The target is Holliday junction resolvase from Caldimicrobium thiodismutans.

Target sequence: MKILGVDPGLLNLGCVLLEVKEKKLNLIKAETIKAPPKQSLSQRLFFLYQAFKKLLKSERPEFLVVEEPIPKINPHSTAKVFQAQAIVLIIAEEESIPIRYYNPSFWKKYLCGDGKATKAEVKNFLKAFIGKEFDAKIKDEHTTDALAMALVLALDLNLL

Starting minibinder: MREVRTRYIEVNGRNFRVFLIFHVEDGKSLVTPVVVKLGKRKGYIFDYPAASEETMIEYVKEKLQ

The two are predicted to dock like this:
Amino acid sequence: MKILGVDPGLLNLGCVLLEVKEKKLNLIKAETIKAPPKQSLSQRLFFLYQAFKKLLKSERPEFLVVEEPIPKINPHSTAKVFQAQAIVLIIAEEESIPIRYYNPSFWKKYLCGDGKATKAEVKNFLKAFIGKEFDAKIKDEHTTDALAMALVLALDLNLL
Amino acid sequence: MREVRTRYIEVNGRNFRVFLIFHVEDGKSLVTPVVVKLGKRKGYIFDYPAASEETMIEYVKEKLQ
């Protein structure tokens, strides 16, 4: 079973493709899709749309898991995160791929036992599950959070 | 590639979810338990030399006393 974790950020999408087969965990792909700077908002959103749709069509995950964004103090930042999330939802509907939603405190509590776990604590727990491939493939906080959600979904579905 | 097995245990009226992670490091087979208390407490990672699943569960229960 393939699960795609998606962490929407400021005009970017952290994406992690996780495969679970016979209780074995395989990190297939990790990337952050970043809309090019110095383009209009609509051009940047269309870039994310095209890139994410290509990813879903090529990889055909059986589930998406998406973080529910927490509103930010800055309204413009909040809007961009929700705009990135909306692109994911629209494409998932077009491609008929089921979505699961986690808020940060839920998946942190599930994985680490603490809904307020720090970034360092999250990384420590994730390294226990995937080993040295974490440092090889996970390059930023968006892919870290995407991996965490994909792993939590795999555990929550009893695939592990 | 790592294998993961989930177990549920109770110690002194407290319920835990234990992820047993099977891996090989430097030619040695290891079982690392990730322990999450069902409730408000933080989880734990225990590093332990290769053992049977049953031996590892006994070890985790002893540490959680």

All structures and binding effects here are computed predictions, not measurements.

Q: Binder R2, in the first strand, pairs backbones with target L25, hydrogen-bonds to the K127 and A128 backbones and rests on I130. Binder V36, in the third strand, grazes target K109, Y110, L111 and G113. Is it true, as my colleague thinks, that R2->M/V36->L binds more poorly?

A: Yes, by prediction, so the starting design remains the current lead. No reliable pose emerges. Methionine cannot make arginine's side-chain hydrogen bonds, though either change could be responsible.

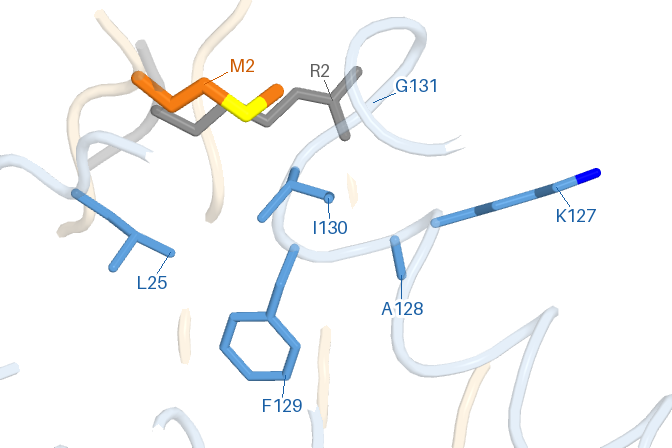
R2->M is shown with the old side chain gray, the new one orange, and target L25 and K127 to G131 blue. The close-ups each come from a single predicted structure, whose polar contacts are dashed; the text follows the consensus of the predictions, so the two can differ.

Q: Binder loop residue K40 brushes target K109 and G113. After K40->W, how well does the binder bind?

A: About as well as before, the model suggests. Tryptophan only brushes the same residues, apparently finding nowhere to bury its ring. Binder K42 loses its salt bridge to target E121.

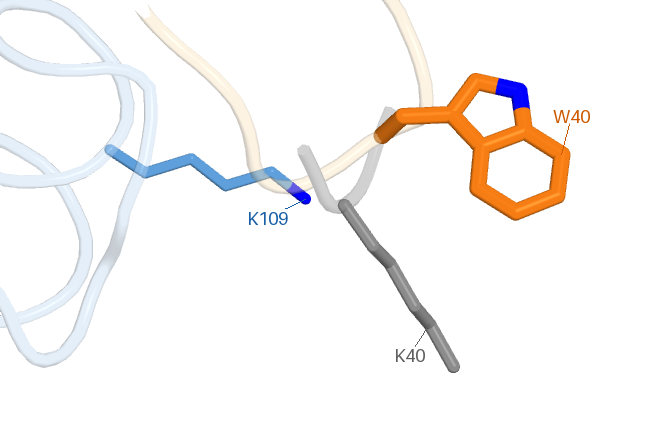
K40->W appears beside target K109.

Q: In the binder's middle strands, F19 lies against target F129 and L155, and V34 against target F125 and F129. How does F19->M/V34->N affect recognition?

A: Predicted recognition suffers, and the binder cannot be placed with confidence. A polar asparagine may be unwelcome against aromatic rings, but neither change is tested alone.

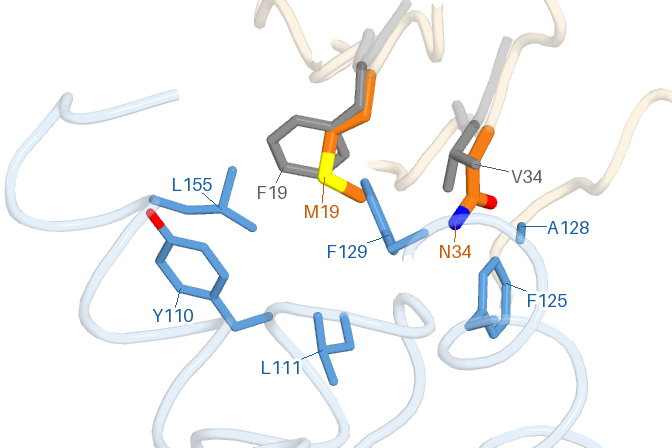
F19->M/V34->N is shown with target F125, F129 and L155.

Q: The binder's terminal M1 rests on target K24 and N26. Up, down or flat: how does M1->F affect binding?

A: Flat, as modelled. Phenylalanine keeps only the K24 contact, suggesting that a ring adds little at this tip.

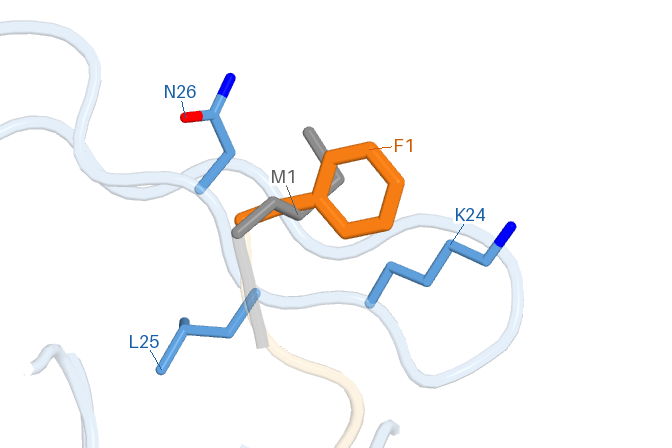
M1->F appears with target K24, L25 and N26.

Q: Binder K40 sits at the fringe of target K109 and G113. Does K40->R bind more poorly than the current lead, as my colleague suspects?

A: No, predicted binding is comparable. Arginine keeps the charge and merely skims G113, so this side chain probably contributes little.

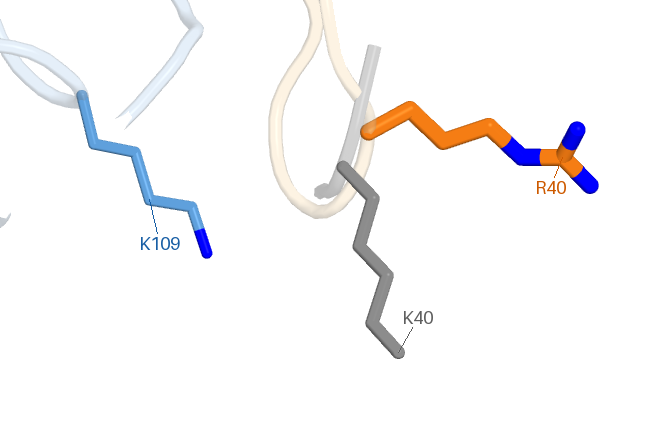
K40->R is drawn near target K109.

Q: Binder R2 hydrogen-bonds to target L25, K127 and A128 and touches I130. How well does the R2->N mutant bind?

A: It is expected to bind about as well as before. Asparagine keeps the L25 pairing and bonds to the target's F129 backbone, while binder F19 gains contact with target Y110. The new polar contact may compensate for those lost.

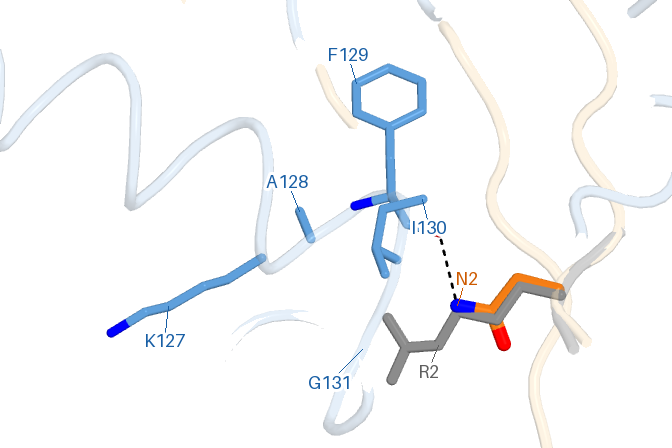
R2->N is shown beside target K127 to G131.

Q: Binder E3, in the first strand, lies against target K23 and K24. Could you help me understand the effect of E3->D?

A: Modelled recognition suffers, with no trustworthy pose. The charge is unchanged, so aspartate's shorter reach toward the lysines, or its poorer fit in strands, may be the cause.

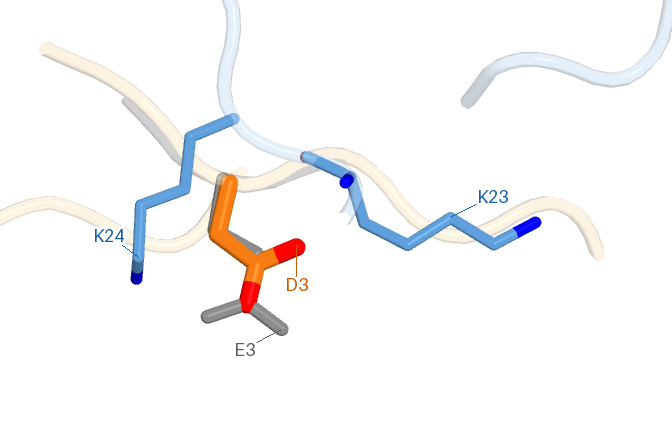
E3->D appears with target K23 and K24.

Q: Binder M1 contacts target K24 and N26. Does M1->N send binding up, down or leave it flat?

A: The prediction is flat. Asparagine only grazes target L25 and N26, so close packing here seems dispensable.

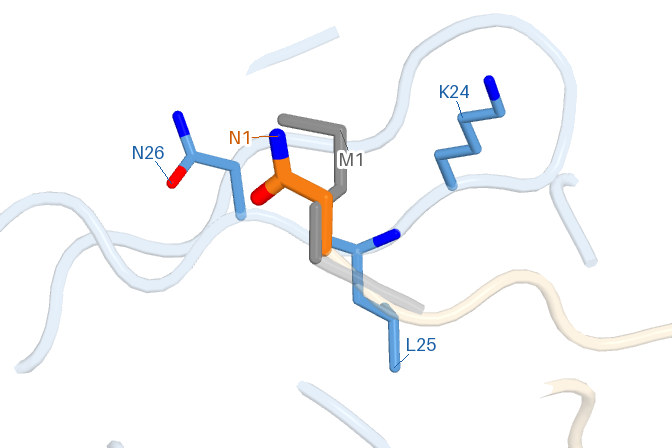
M1->N is drawn with target K24, L25 and N26.

Q: Binder R2 engages target L25, K127, A128 and I130, while binder G43, in the fourth strand, pairs backbones with target C112. My colleague thinks R2->L/G43->K binds more poorly. Do you agree?

A: Yes, the prediction is poorer, and no dependable pose is found. Leucine lacks a polar tip and lysine may crowd the space near C112, but their effects cannot be separated.

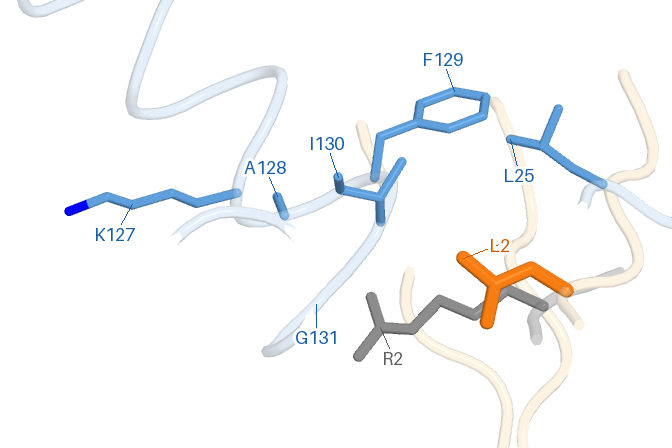
R2->L is shown with target L25 and K127 to G131.

Q: Binder F19, in the second strand, presses against target F129 and L155. After F19->S, how well does the binder bind?

A: Better than before, by prediction, and this mutant becomes the current lead. Serine touches F129 but not L155, and binder K42 loses its salt bridge to target E121. These losses do not explain the gain; perhaps a smaller residue lets the sheet settle more comfortably.

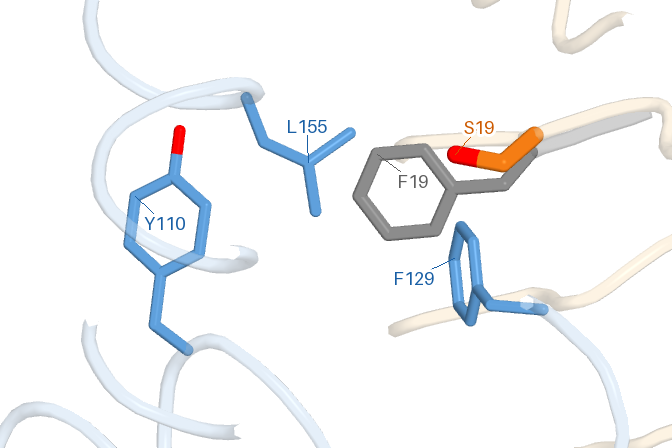
F19->S appears with target Y110, F129 and L155.

Q: Binder S29, in the third strand, has no lasting target contact, and binder G43 pairs with target C112. What does S29->E/G43->S do to recognition?

A: Computed recognition looks essentially the same, so neither change is kept. E29 makes no steady contact, while S43 bonds to the C112 backbone and meets target F125. Binder R41 gains a salt bridge to target D114, but binder I45 leaves target A128, so gains and losses may cancel.

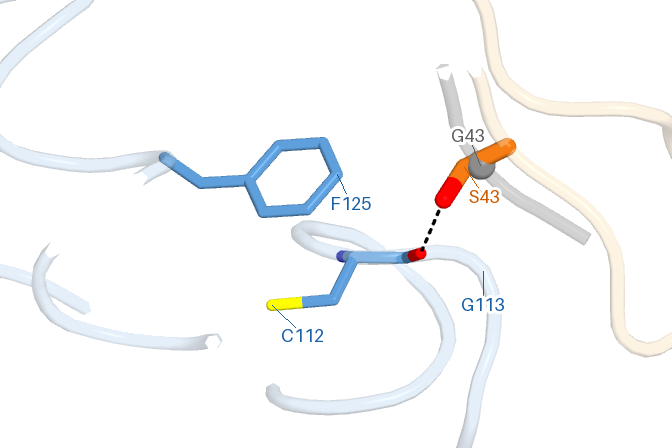
G43->S is drawn with target C112, G113 and F125.

Q: Binder R2 bonds to the target backbone at L25, K127 and A128 and leans on I130. Up, down or flat for R2->I?

A: Down, in the model. Isoleucine retains L25 and I130 but loses the other bonds, and binder M1 slips off target N26. Since asparagine is tolerated, the likely deficit is side-chain hydrogen bonding to the end of the target helix.

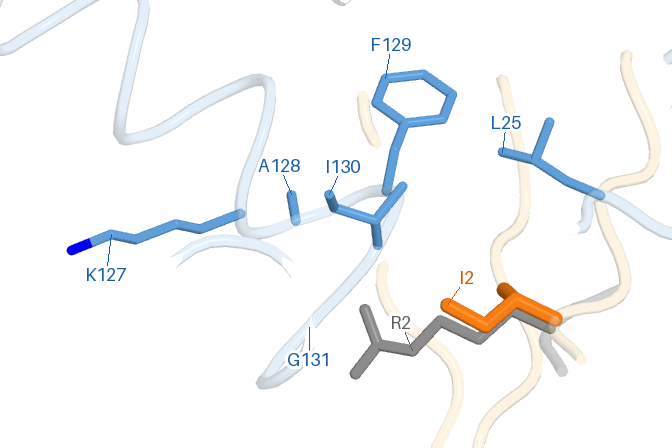
R2->I appears with target L25 and K127 to G131.

Q: Binder R2 holds target L25, K127, A128 and I130, and binder I21, in the second strand, covers target A128 and F129. Is my colleague justified in expecting poorer binding from R2->P/I21->T?

A: Yes, predicted binding is far poorer, with no credible pose. Proline lacks the backbone NH used in strand pairing, and threonine offers less hydrophobic surface. Either or both could matter.

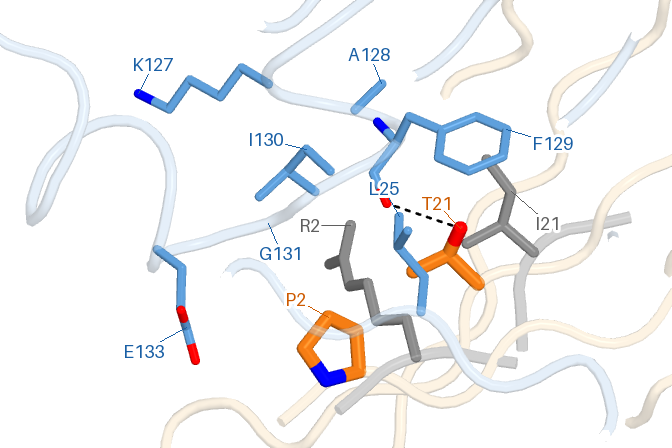
R2->P/I21->T is shown with target L25, K127 to G131, and E133.

Q: Binder S19 touches target F129, and binder V34 touches target F125 and F129. How well does the binder fare after S19->H/V34->L?

A: It is predicted to bind less well. Both positions keep their partners and histidine adds target L155, but binder R2 loses its bond to target K127 and binder I45 leaves target A128. The combined bulk may push the sheet away.

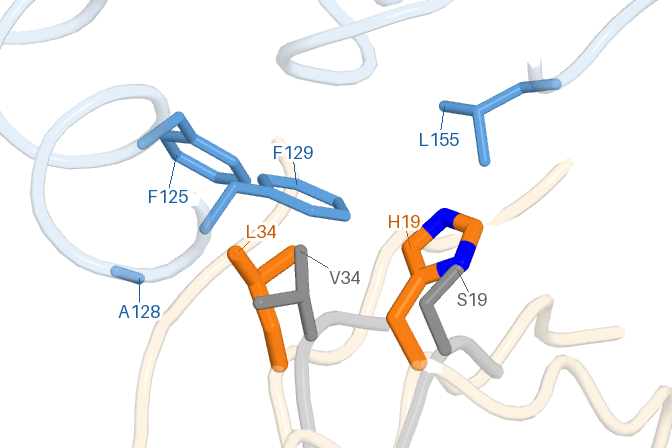
S19->H/V34->L appears with target F125, A128, F129 and L155.

Q: Binder R2 contacts target L25, K127, A128 and I130, and in the current lead binder K42 pairs backbones with target G113. I wonder, how does R2->H/K42->Q affect recognition?

A: Recognition is expected to suffer. Glutamine preserves the G113 pairing. Histidine keeps L25 and I130 but bonds to the target's F129 backbone instead of K127 and A128. Asparagine makes that swap harmlessly, so the ring's shape or the loss of the lysine may be responsible.

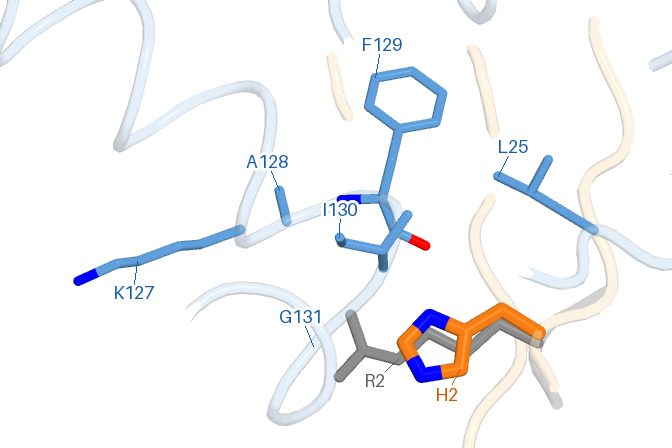
R2->H is drawn with target L25 and K127 to G131.

Q: Binder K37, in the third strand, makes no steady target contact, and binder G43 pairs with target C112. Is binding up, down or flat with K37->E/G43->S?

A: Up, by a large predicted margin, making this the current lead. S43 again bonds to the C112 backbone and meets target F125, while E37 finds no steady partner. Binder K42 and I45 lose their contacts with target G113 and A128, respectively. The same serine brings no gain alongside S29->E, so its contacts alone do not explain the result. Reversing the charge at 37 may suit this lysine-rich target, but neither change is isolated.

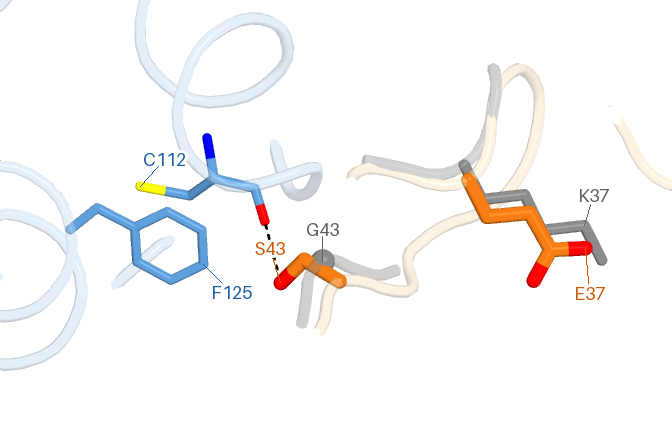
K37->E/G43->S is shown with target C112 and F125.

Q: Binder P33, in the third strand, has no persistent target contact. My colleague expects P33->A to weaken binding. What is your opinion?

A: The model favors stronger binding, and this mutant becomes the current lead. Alanine has no steady contact either, so the effect is presumably indirect. Removing proline may regularize the strand that carries binder V34.

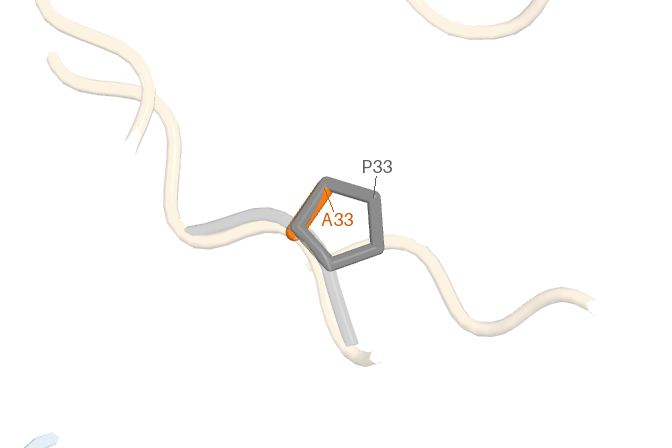
P33->A is shown with no target residue close enough to draw.

Q: Binder T6, in the first strand, hydrogen-bonds to the backbone of target L160. After T6->S, how well does the binder bind?

A: About as well as before, by prediction, so threonine stays. Serine only brushes target L155 and L160, while binder R41 gains a salt bridge to target D114, possibly offsetting the lost bond.

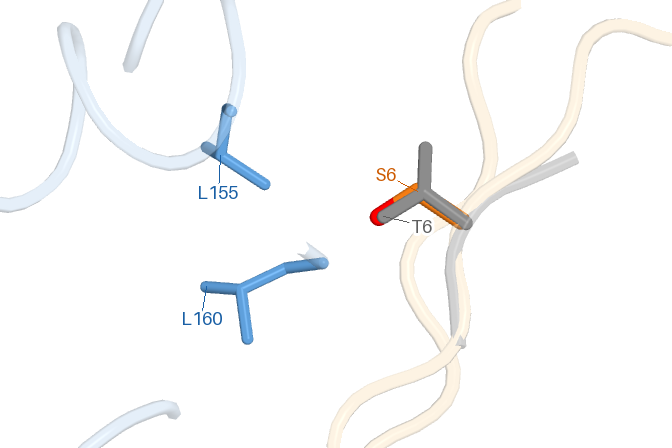
T6->S appears with target L155 and L160.

The best design carries F19->S/P33->A/K37->E/G43->S. Its interface is confidently modelled, and it is predicted to bind far better than the start.

Final sequence: MREVRTRYIEVNGRNFRVSLIFHVEDGKSLVTAVVVELGKRKSYIFDYPAASEETMIEYVKEKLQ

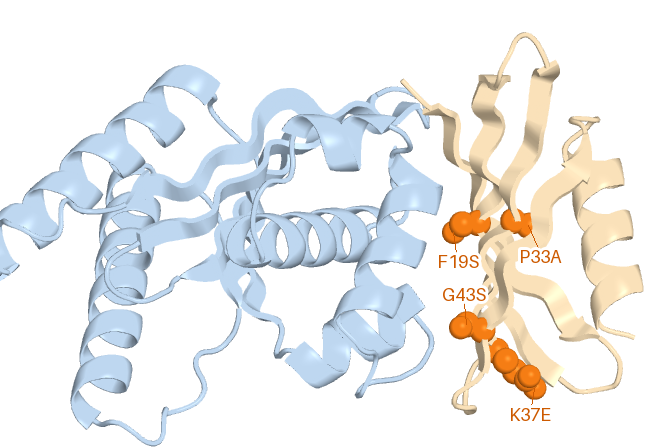
The final complex shows the target pale blue, the binder pale orange and the changed side chains as orange spheres.

The predictions favor a binder whose first strand pairs with target L25 and K23 through positions 2 and 4, with hydrophobic V4, I21, V34 and I45 covering the patch around target F125 and F129. Binder position 2 does best with a hydrogen-bonding side chain, arginine or asparagine, and position 3 with glutamate rather than aspartate. They also favor a small serine at 19, alanine over proline at 33, and glutamate at 37 together with serine at 43. Binder positions 1, 6 and 40 tolerate the changes tried. The models argue against hydrophobic residues or proline at 2 and, less certainly because those changes come in pairs, against polar residues at 21 or 34, added bulk at 19 and 34, and lysine at 43.